# Fitting a nanobody to a helical face of an LprI family protein

The site on this target, a lysozyme inhibitor LprI family protein from Pseudomonadota, posed a mixed chemical problem. Its helices displayed nonpolar side chains among acidic and basic ones, and covering such a surface strips water from charges that then need new partners.

Target sequence: MKRLLWLLLMASSSSMALDCNNATTTLDMNECAAQEQQVVEARLNEVYRNVMKHLEGNEDHYPEVRAKLLEGQRAWIKFREADCEAQYILHQDGTMRNLVHIGCMQSHAEQRIKSLQAFIGSD

Starting nanobody (VHH): EVKLVESGGGLVQPGGSLRLSCAASGSIFSLRDIGWYRQTPGKQRDLVADIFSSGFLLYGDSVKGRFTISRDNTKNTVYLQMNSLKPEDTAVYYCYGETRSNKEYWGQGTQVTVSS

Predicted starting complex, target first:
């Protein structure tokens, strides 16, 4: 009976959080890539908001620029989704198909961040 | 195959708040995006807010900073929190969703009236 109390105390050791510096399984690599994608997506959203806020200035043409940028952002999101779905389907028989899709989504987001930042100014 | 049902509209004073709900009867995962449009008589429907499956958020120019869209995937429900309401926010608010094949779904609309 006293040894059963020791086993219950040791059952409280939690499964540790995913270690992305040492991910070695496909499952762990997919989770690490998904976490990084969430970070990049949040940055994309922040950059878009900052550009739209910059375009709230008093220039007479800024309302039309904002309207077209909103339209362009919606179209770009649809483009990225279709493009990355095509990449996923192309690799659907491979073990790395989820990483291909995640990488595609992230690459598009990084490129879009750069093009959006051009609205604020040069270089 | 998806039905969208709005609720939470009503009469509110300027500066007040309302929360709209849109319940989806089908799988929300079949939608690329779901959100809100509004329409005043004689005008086109205007984008209010849109949330994409990726988590990306878009807001119409006249409502940003005052309105917040959110999603509860476990309830297949999208919310619109409307703060600092103005008379110009008076409109019929439609829940809207679009599939990856560009099929559009619209709710019946809910009236929001902002008047002193």
């Amino acid at each position: 009976m006293k040894r059963l109390l020791w086993l219950l105390l040791m059952a409280s050791s939690s499964s540790m959080a995913l270690d992305c510096n040492n991910a070695t399984t496909t499952l762990d690599m997919n989770e690490c890539a998904a976490q990084e994608q969430q970070v990049v997506e949040a940055r994309l959203n922040e950059v878009y908001r900052n550009v739209m806020k910059h375009l709230e200035g008093n220039e007479d043409h800024y309302p039309e620029v904002r309207a077209k940028l909103l339209e362009g952002q919606r179209a770009w999101i649809k483009f990225r989704e279709a493009d990355c779905e095509a990449q996923y389907i192309l690799h659907q028989d491979g073990t790395m198909r989820n990483l291909v899709h995640i990488g595609c989504m992230q690459s598009h987001a990084e490129q879009r961040i750069k093009s959006l930042q051009a609205f604020i100014g040069s270089d | 195959e998806v039905k969208l049902v709005e609720s939470g509209g009503g009469l509110v004073q300027p500066g007040g708040s309302l929360r709209l709900s849109c319940a989806a009867s089908g799988s929300i995962f079949s939608l690329r995006d779901i959100g809100w449009y509004r329409q005043t008589p004689g005008k086109q429907r205007d984008l209010v807010a849109d949330i994409f499956s990726s988590g990306f958020l878009l807001y119409g120019d006249s409502v940003k900073g005052r309105f917040t869209i959110s999603r509860d995937n476990t309830k297949n429900t999208v919310y619109l929190q409307m703060n600092s309401l103005k008379p110009e926010d008076t409109a019929v608010y439609y829940c809207y969703g679009e599939t990856r094949s560009n099929k559009e779904y619209w709710g019946q609309g809910t009236q929001v009236t902002v008047s002193s």

All structures and binding effects below are model predictions, and experiments might show otherwise. Residues are numbered sequentially along each chain, not by an antibody scheme.

At the start, the binder's CDR2 laid F52, F56 and L58 across a patch that included target Y48, L70 and I77. Around it, salt bridges joined binder D33 and D50 to target R74, binder E98 and R100 to target K78 and E81, and binder D61 and K64 to target R66 and E56. Each round modified the template, meaning the best design so far.

## Round 1: F52->M and Y59->V

Predicted affinity was far lower with F52->M and Y59->V in CDR2. F52 had rested against target I77, while Y59 only grazed target L70. The variant could not be placed reliably, and neither substitution could be blamed alone.

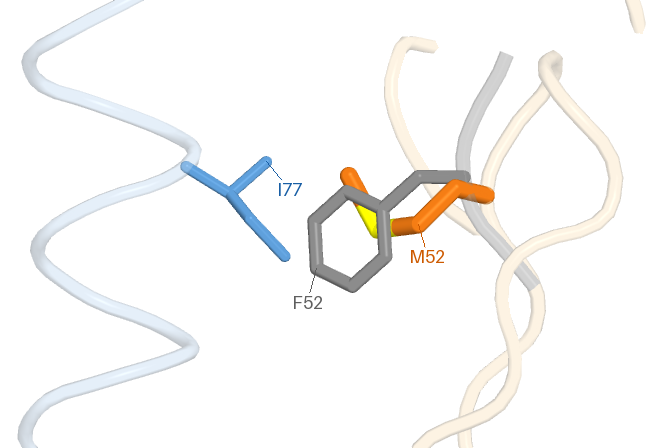
F52->M beside target I77, with the old side chain gray, the new one orange and target residues blue, as in all close-ups. Throughout, dashed lines are the polar contacts of just the one model drawn; the description keeps to bonds found in a majority of the models.

## Round 2: L57->S

L57->S in CDR2 was predicted to be neutral and was not kept. The leucine had brushed target N45, and serine found no lasting partner. Binder S54 lost its hydrogen bond to target E41 and binder F56 left target Y48, perhaps offset by framework L47 settling against target R74.

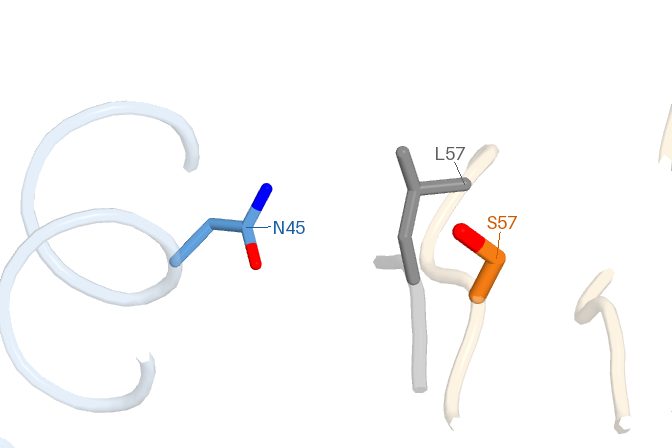
L57->S near target N45.

## Round 3: S54->G and L58->K

Together, S54->G and L58->K made the nanobody much less likely to bind, by the model. In CDR2, S54 had hydrogen-bonded to target E41, and L58 had nestled among target Y48, L70, Q73 and R74. No dependable arrangement emerged, but lysine plausibly suited a partly nonpolar site beside an arginine poorly.

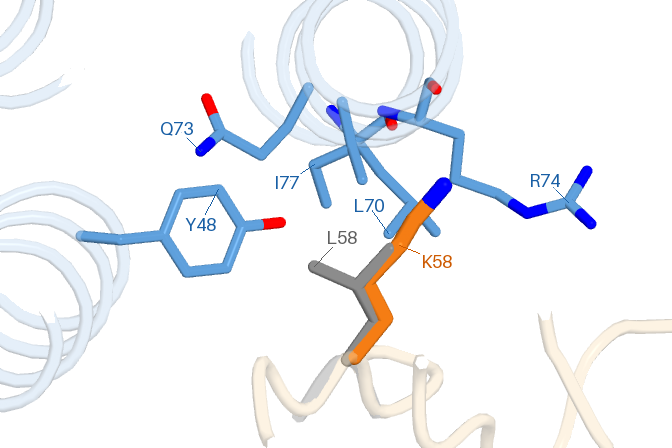
L58->K laid onto the template's pose, with target Y48, L70, Q73, R74 and I77.

## Round 4: D50->W, L58->W and R100->K

The variant carrying D50->W, L58->W and R100->K was far inferior by the score. It lacked the CDR2 carboxylate paired with target R74, enlarged the neighboring leucine and altered the CDR3 partner of target E81. Two tryptophans may have crowded the site, although their placement was uncertain.

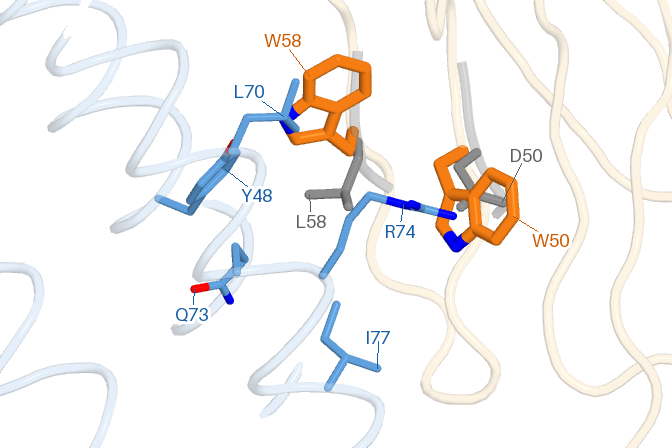
L58->W and D50->W laid onto the template's pose, with target Y48, L70, Q73, R74 and I77.

## Round 5: F52->E

With F52->E alone, the modelled interaction got weaker. A carboxylate replaced the ring lying on target I77. The geometry was unresolved, but putting a charge beside a nonpolar side chain could have carried a desolvation cost.

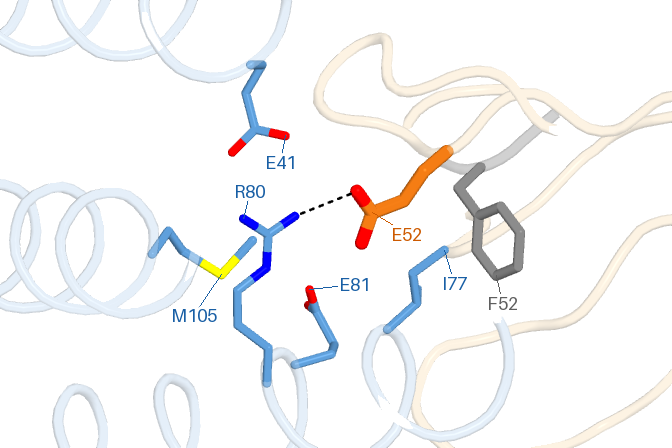
F52->E with target E41, I77, R80, E81 and M105.

## Round 6: R100->K

R100->K left predicted affinity about the same, and the template kept arginine. The salt bridge from CDR3 to target E81 dwindled to a glancing contact, apparently at little cost. This suggested that the loss in round 4 came mainly from one or both tryptophans.

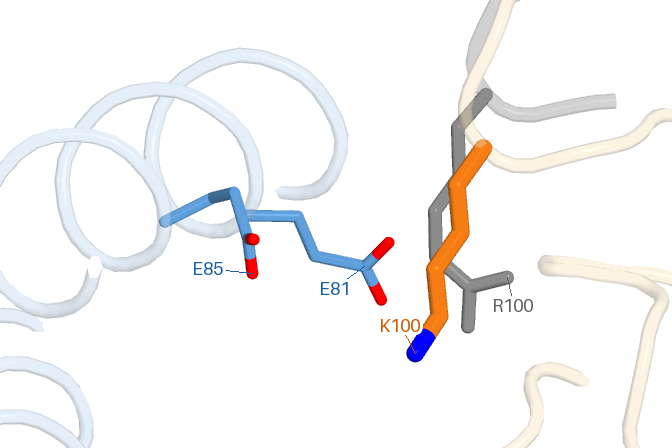
R100->K near target E81 and E85.

## Round 7: R32->Q, D33->W and L58->T

Combining R32->Q, D33->W and L58->T was predicted to be deleterious. In CDR1, R32 had lain against target K78 and E81, and D33 had paired with target R74. Threonine also offered less nonpolar surface than L58. Without a trustworthy complex, the causes stayed entangled.

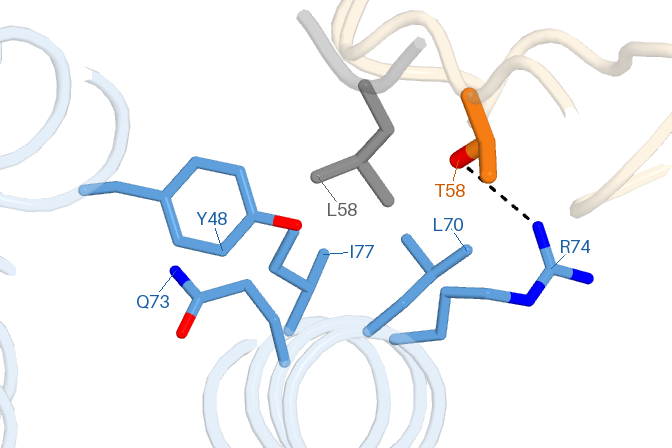
L58->T among target Y48, L70, Q73, R74 and I77.

## Round 8: R32->H and F52->L

R32->H with F52->L lowered predicted affinity sharply. The replaced residues had covered target I77, K78 and E81. Shorter side chains might have fitted that stretch differently, but the model offered no reliable placement to explain the loss.

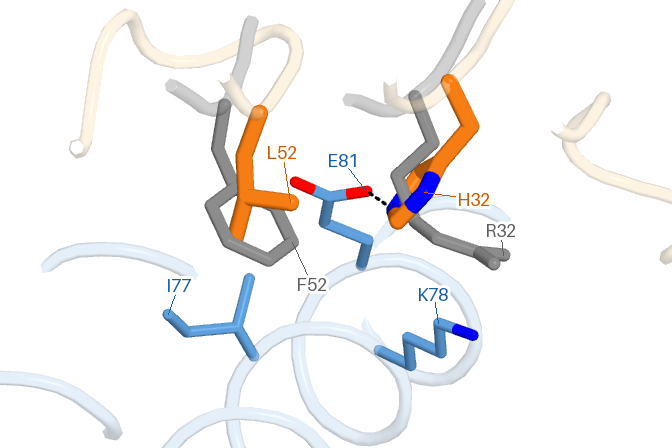
R32->H and F52->L beside target I77, K78 and E81.

## Round 9: G55->Y

By the model, G55->Y made binding much less likely. This CDR2 glycine had only skimmed target N45, so lost contact explained little, and the variant's position was unclear. The loop may have needed glycine's backbone freedom or lacked room for a ring.

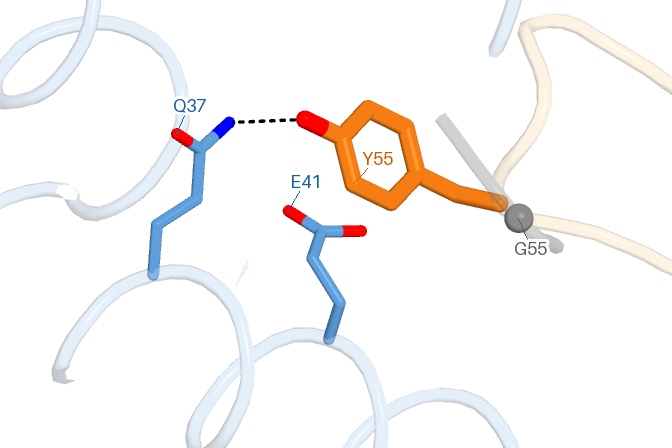
G55->Y near target Q37 and E41.

## Round 10: D33->F and L57->R

The modelled interaction became far weaker with D33->F and L57->R. One removed an acidic partner of target R74, and the other added a cation near target N45. Extra positive charge may have been unwelcome, though no convincing complex supported that idea.

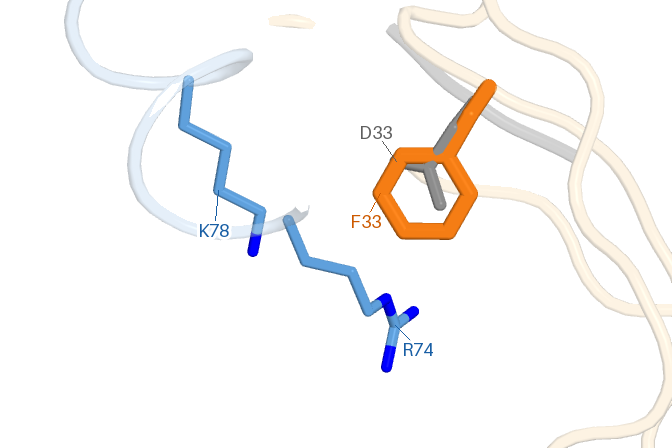
D33->F beside target R74 and K78.

## Round 11: F56->Q and L57->G

F56->Q with L57->G came out about level by the score and was not adopted. F56 had spanned target L44, N45, Y48, Q73 and I77, whereas glutamine reached only N45 and I77, and G57 held no stable contact. Binder D33 and S54 lost their bonds to target R74 and E41, while binder L47 gained packing on R74. The contacts did not explain why so much loss was tolerated.

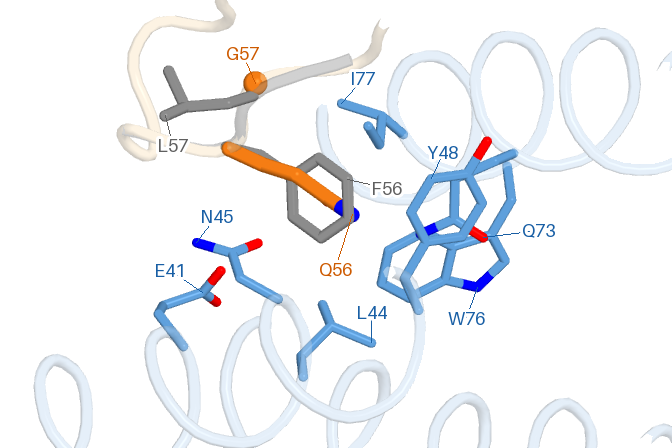
F56->Q and L57->G with target E41, L44, N45, Y48, Q73, W76 and I77.

## Round 12: D50->Y

On its own, D50->Y was predicted to be strongly deleterious. The aspartate had formed a salt bridge with target R74, and the variant found no well-defined position. Lost charge pairing, added bulk or both could account for this and for round 4.

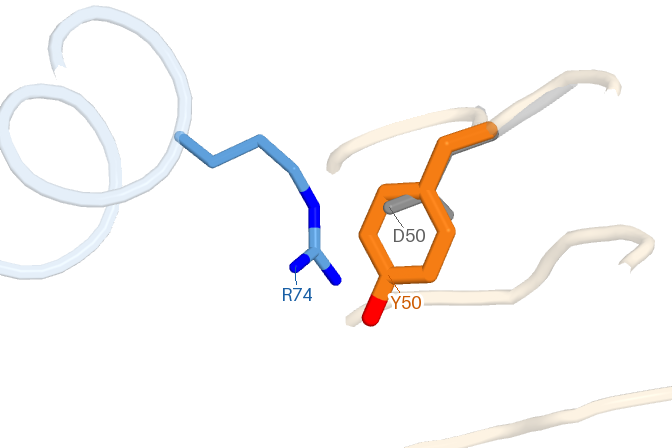
D50->Y laid onto the template's pose, with target R74.

## Round 13: F52->G

Predicted affinity was higher with F52->G, and this variant became the template. Glycine gave up the contact with target I77, but CDR2 gained hydrogen bonds from S54 to target R80, and from the backbone of F56 and L57 to target E41 and N45, respectively. Binder D33 lost its salt bridge, and F56 some packing. Removing the side chain may have let the loop resettle in a way that methionine, glutamate and leucine did not.

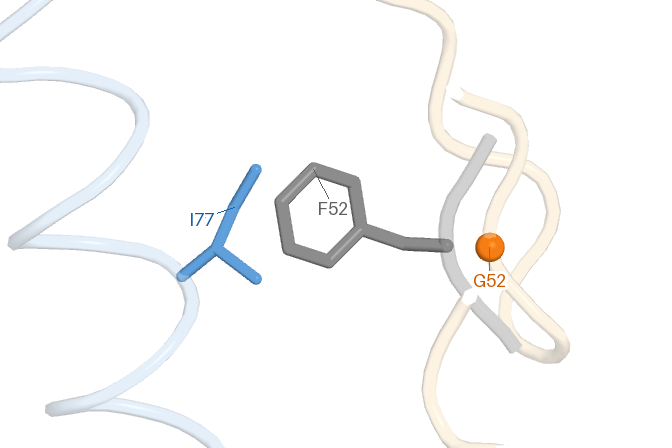
F52->G beside target I77.

## Round 14: G52->Y and L58->I

G52->Y with L58->I proved superior by the score, and both were carried forward. Tyrosine restored packing on target I77 and hydrogen-bonded to target R74, which phenylalanine's side chain could not do. I58 kept a smaller footprint, on target L70 and R74. Binder R32 and D33 gained salt bridges to target E81 and R74, although the recently gained hydrogen bonds to target R80 and E41 disappeared. Tyrosine's dual role was an attractive explanation, but neither substitution was tested alone.

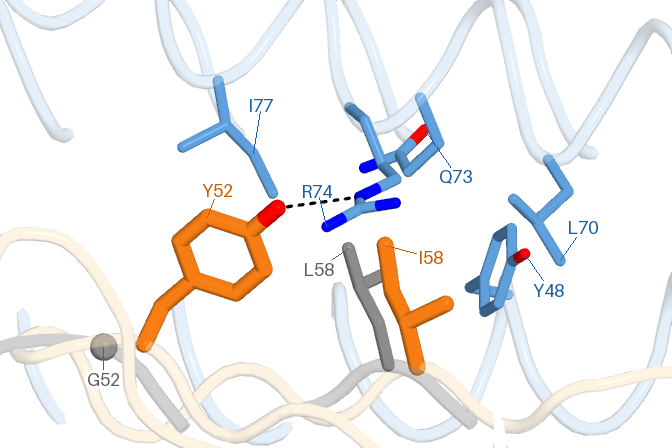
L58->I and G52->Y with target Y48, L70, Q73, R74 and I77.

## Round 15: S54->G and R100->Y

S54->G and R100->Y greatly weakened the modelled interaction. Glycine lost serine's hydrogen bond and packing with target E41, and the backbone of binder G55 let go of target N45. Y100 touched target E81 but could not pair with its charge. Because that salt bridge had seemed dispensable in round 6, suspicion leaned toward S54->G, without proof.

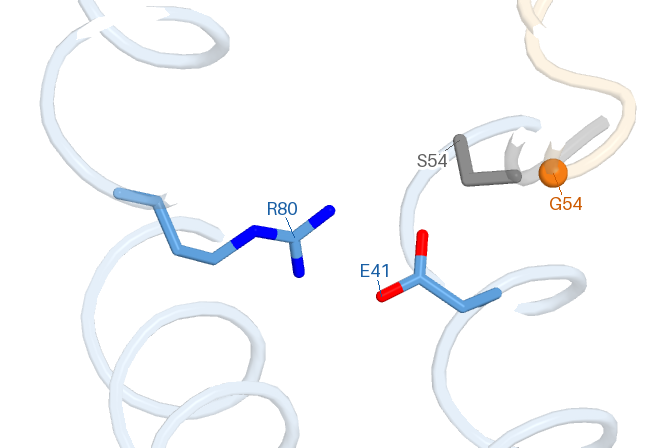
S54->G near target E41 and R80.

## Round 16: Y52->Q and L57->Y

Predicted affinity fell far below the template's with Y52->Q and L57->Y. Y57 packed against and hydrogen-bonded to target N45 and R49, and Q52 still reached target I77. However, target R74 lost its bonds to binder positions 33, 50 and 52, and binder R32 lost its salt bridge. Gains at the edge apparently could not repay the disruption around R74.

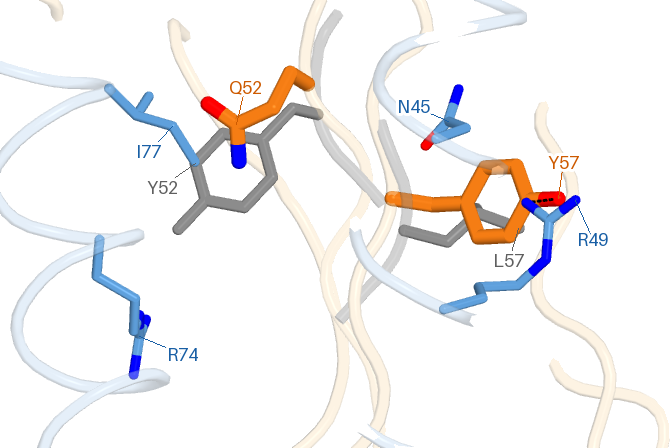
L57->Y and Y52->Q with target N45, R49, R74 and I77.

## Round 17: F29->S, L31->F and R32->L

The CDR1 substitutions F29->S, L31->F and R32->L were predicted to be beneficial, and all entered the template. Positions 29 and 31 had no persistent target contact before or after. L32 still lay against target E81, giving up a salt bridge but removing a positive charge close to target K78. Relief of that repulsion may have helped, as may a change in loop shape.

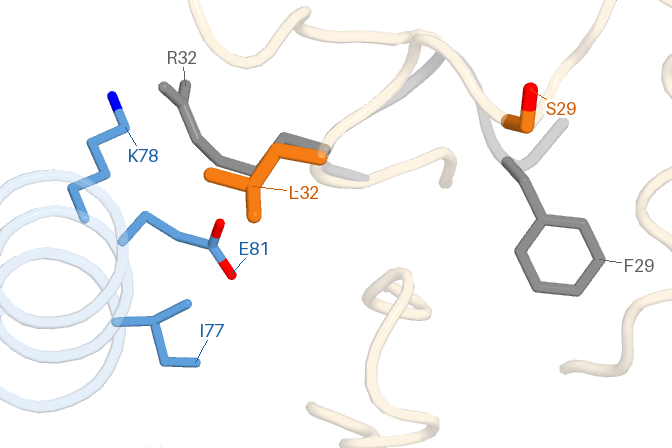
R32->L and F29->S with target I77, K78 and E81.

## Round 18: Y96->D

Y96->D in CDR3 left the nanobody about as likely to bind, by the model, and was not retained. Tyrosine had lightly brushed target R74. Aspartate made no lasting contact, and binder D33 lost its bridge to R74, so another nearby acid brought no evident benefit.

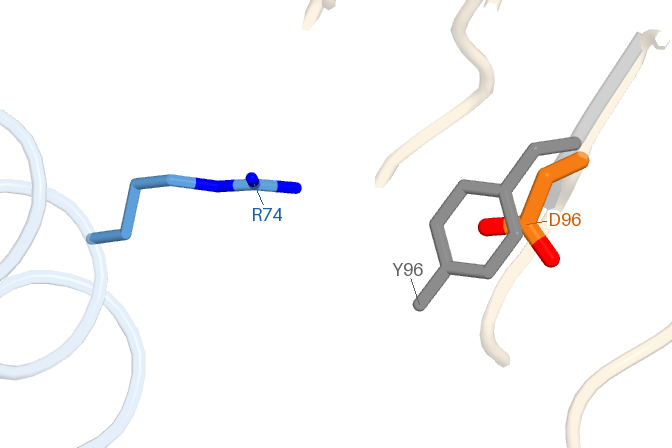
Y96->D near target R74.

## The final design and what the target wants

The best design came from round 17 and was far superior to the start by the score, with a confidently predicted interface. Its net substitutions were F29->S, L31->F, R32->L, F52->Y and L58->I.

Final sequence: EVKLVESGGGLVQPGGSLRLSCAASGSISSFLDIGWYRQTPGKQRDLVADIYSSGFLIYGDSVKGRFTISRDNTKNTVYLQMNSLKPEDTAVYYCYGETRSNKEYWGQGTQVTVSS

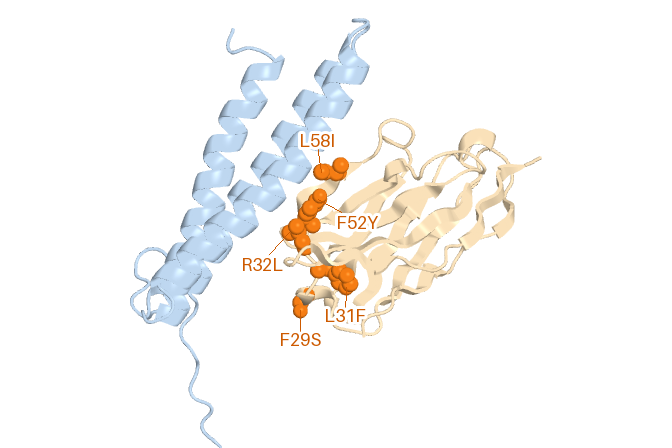
The whole final complex, with the target pale blue, the binder pale orange and side chains that differ from the start as orange spheres.

The predictions favored a binder that surrounded target R74 with acids and hydroxyls: D33, D50, Y52 and framework Y37. D50 had the clearest support, whereas the D33 bridge sometimes vanished without penalty. Beside this cluster, they favored a medium aliphatic residue at binder position 58 against target L70, and tyrosine at 52 over target I77, although glycine there also outscored phenylalanine.

Elsewhere on the binder, the favored design kept S54 facing target E41, glycine at 55 and an uncharged residue at 32 near target K78. Positions 56, 57, 96 and 100 tolerated some change, and the outer salt bridges from D61, K64 and E98 went untested. The predictions argued against aromatic bulk at 50 or 55 and glutamate at 52. Less certainly, because the substitutions came in combinations, they also disfavored aromatics at 33, glycine at 54, and charged, polar or oversized residues at 58.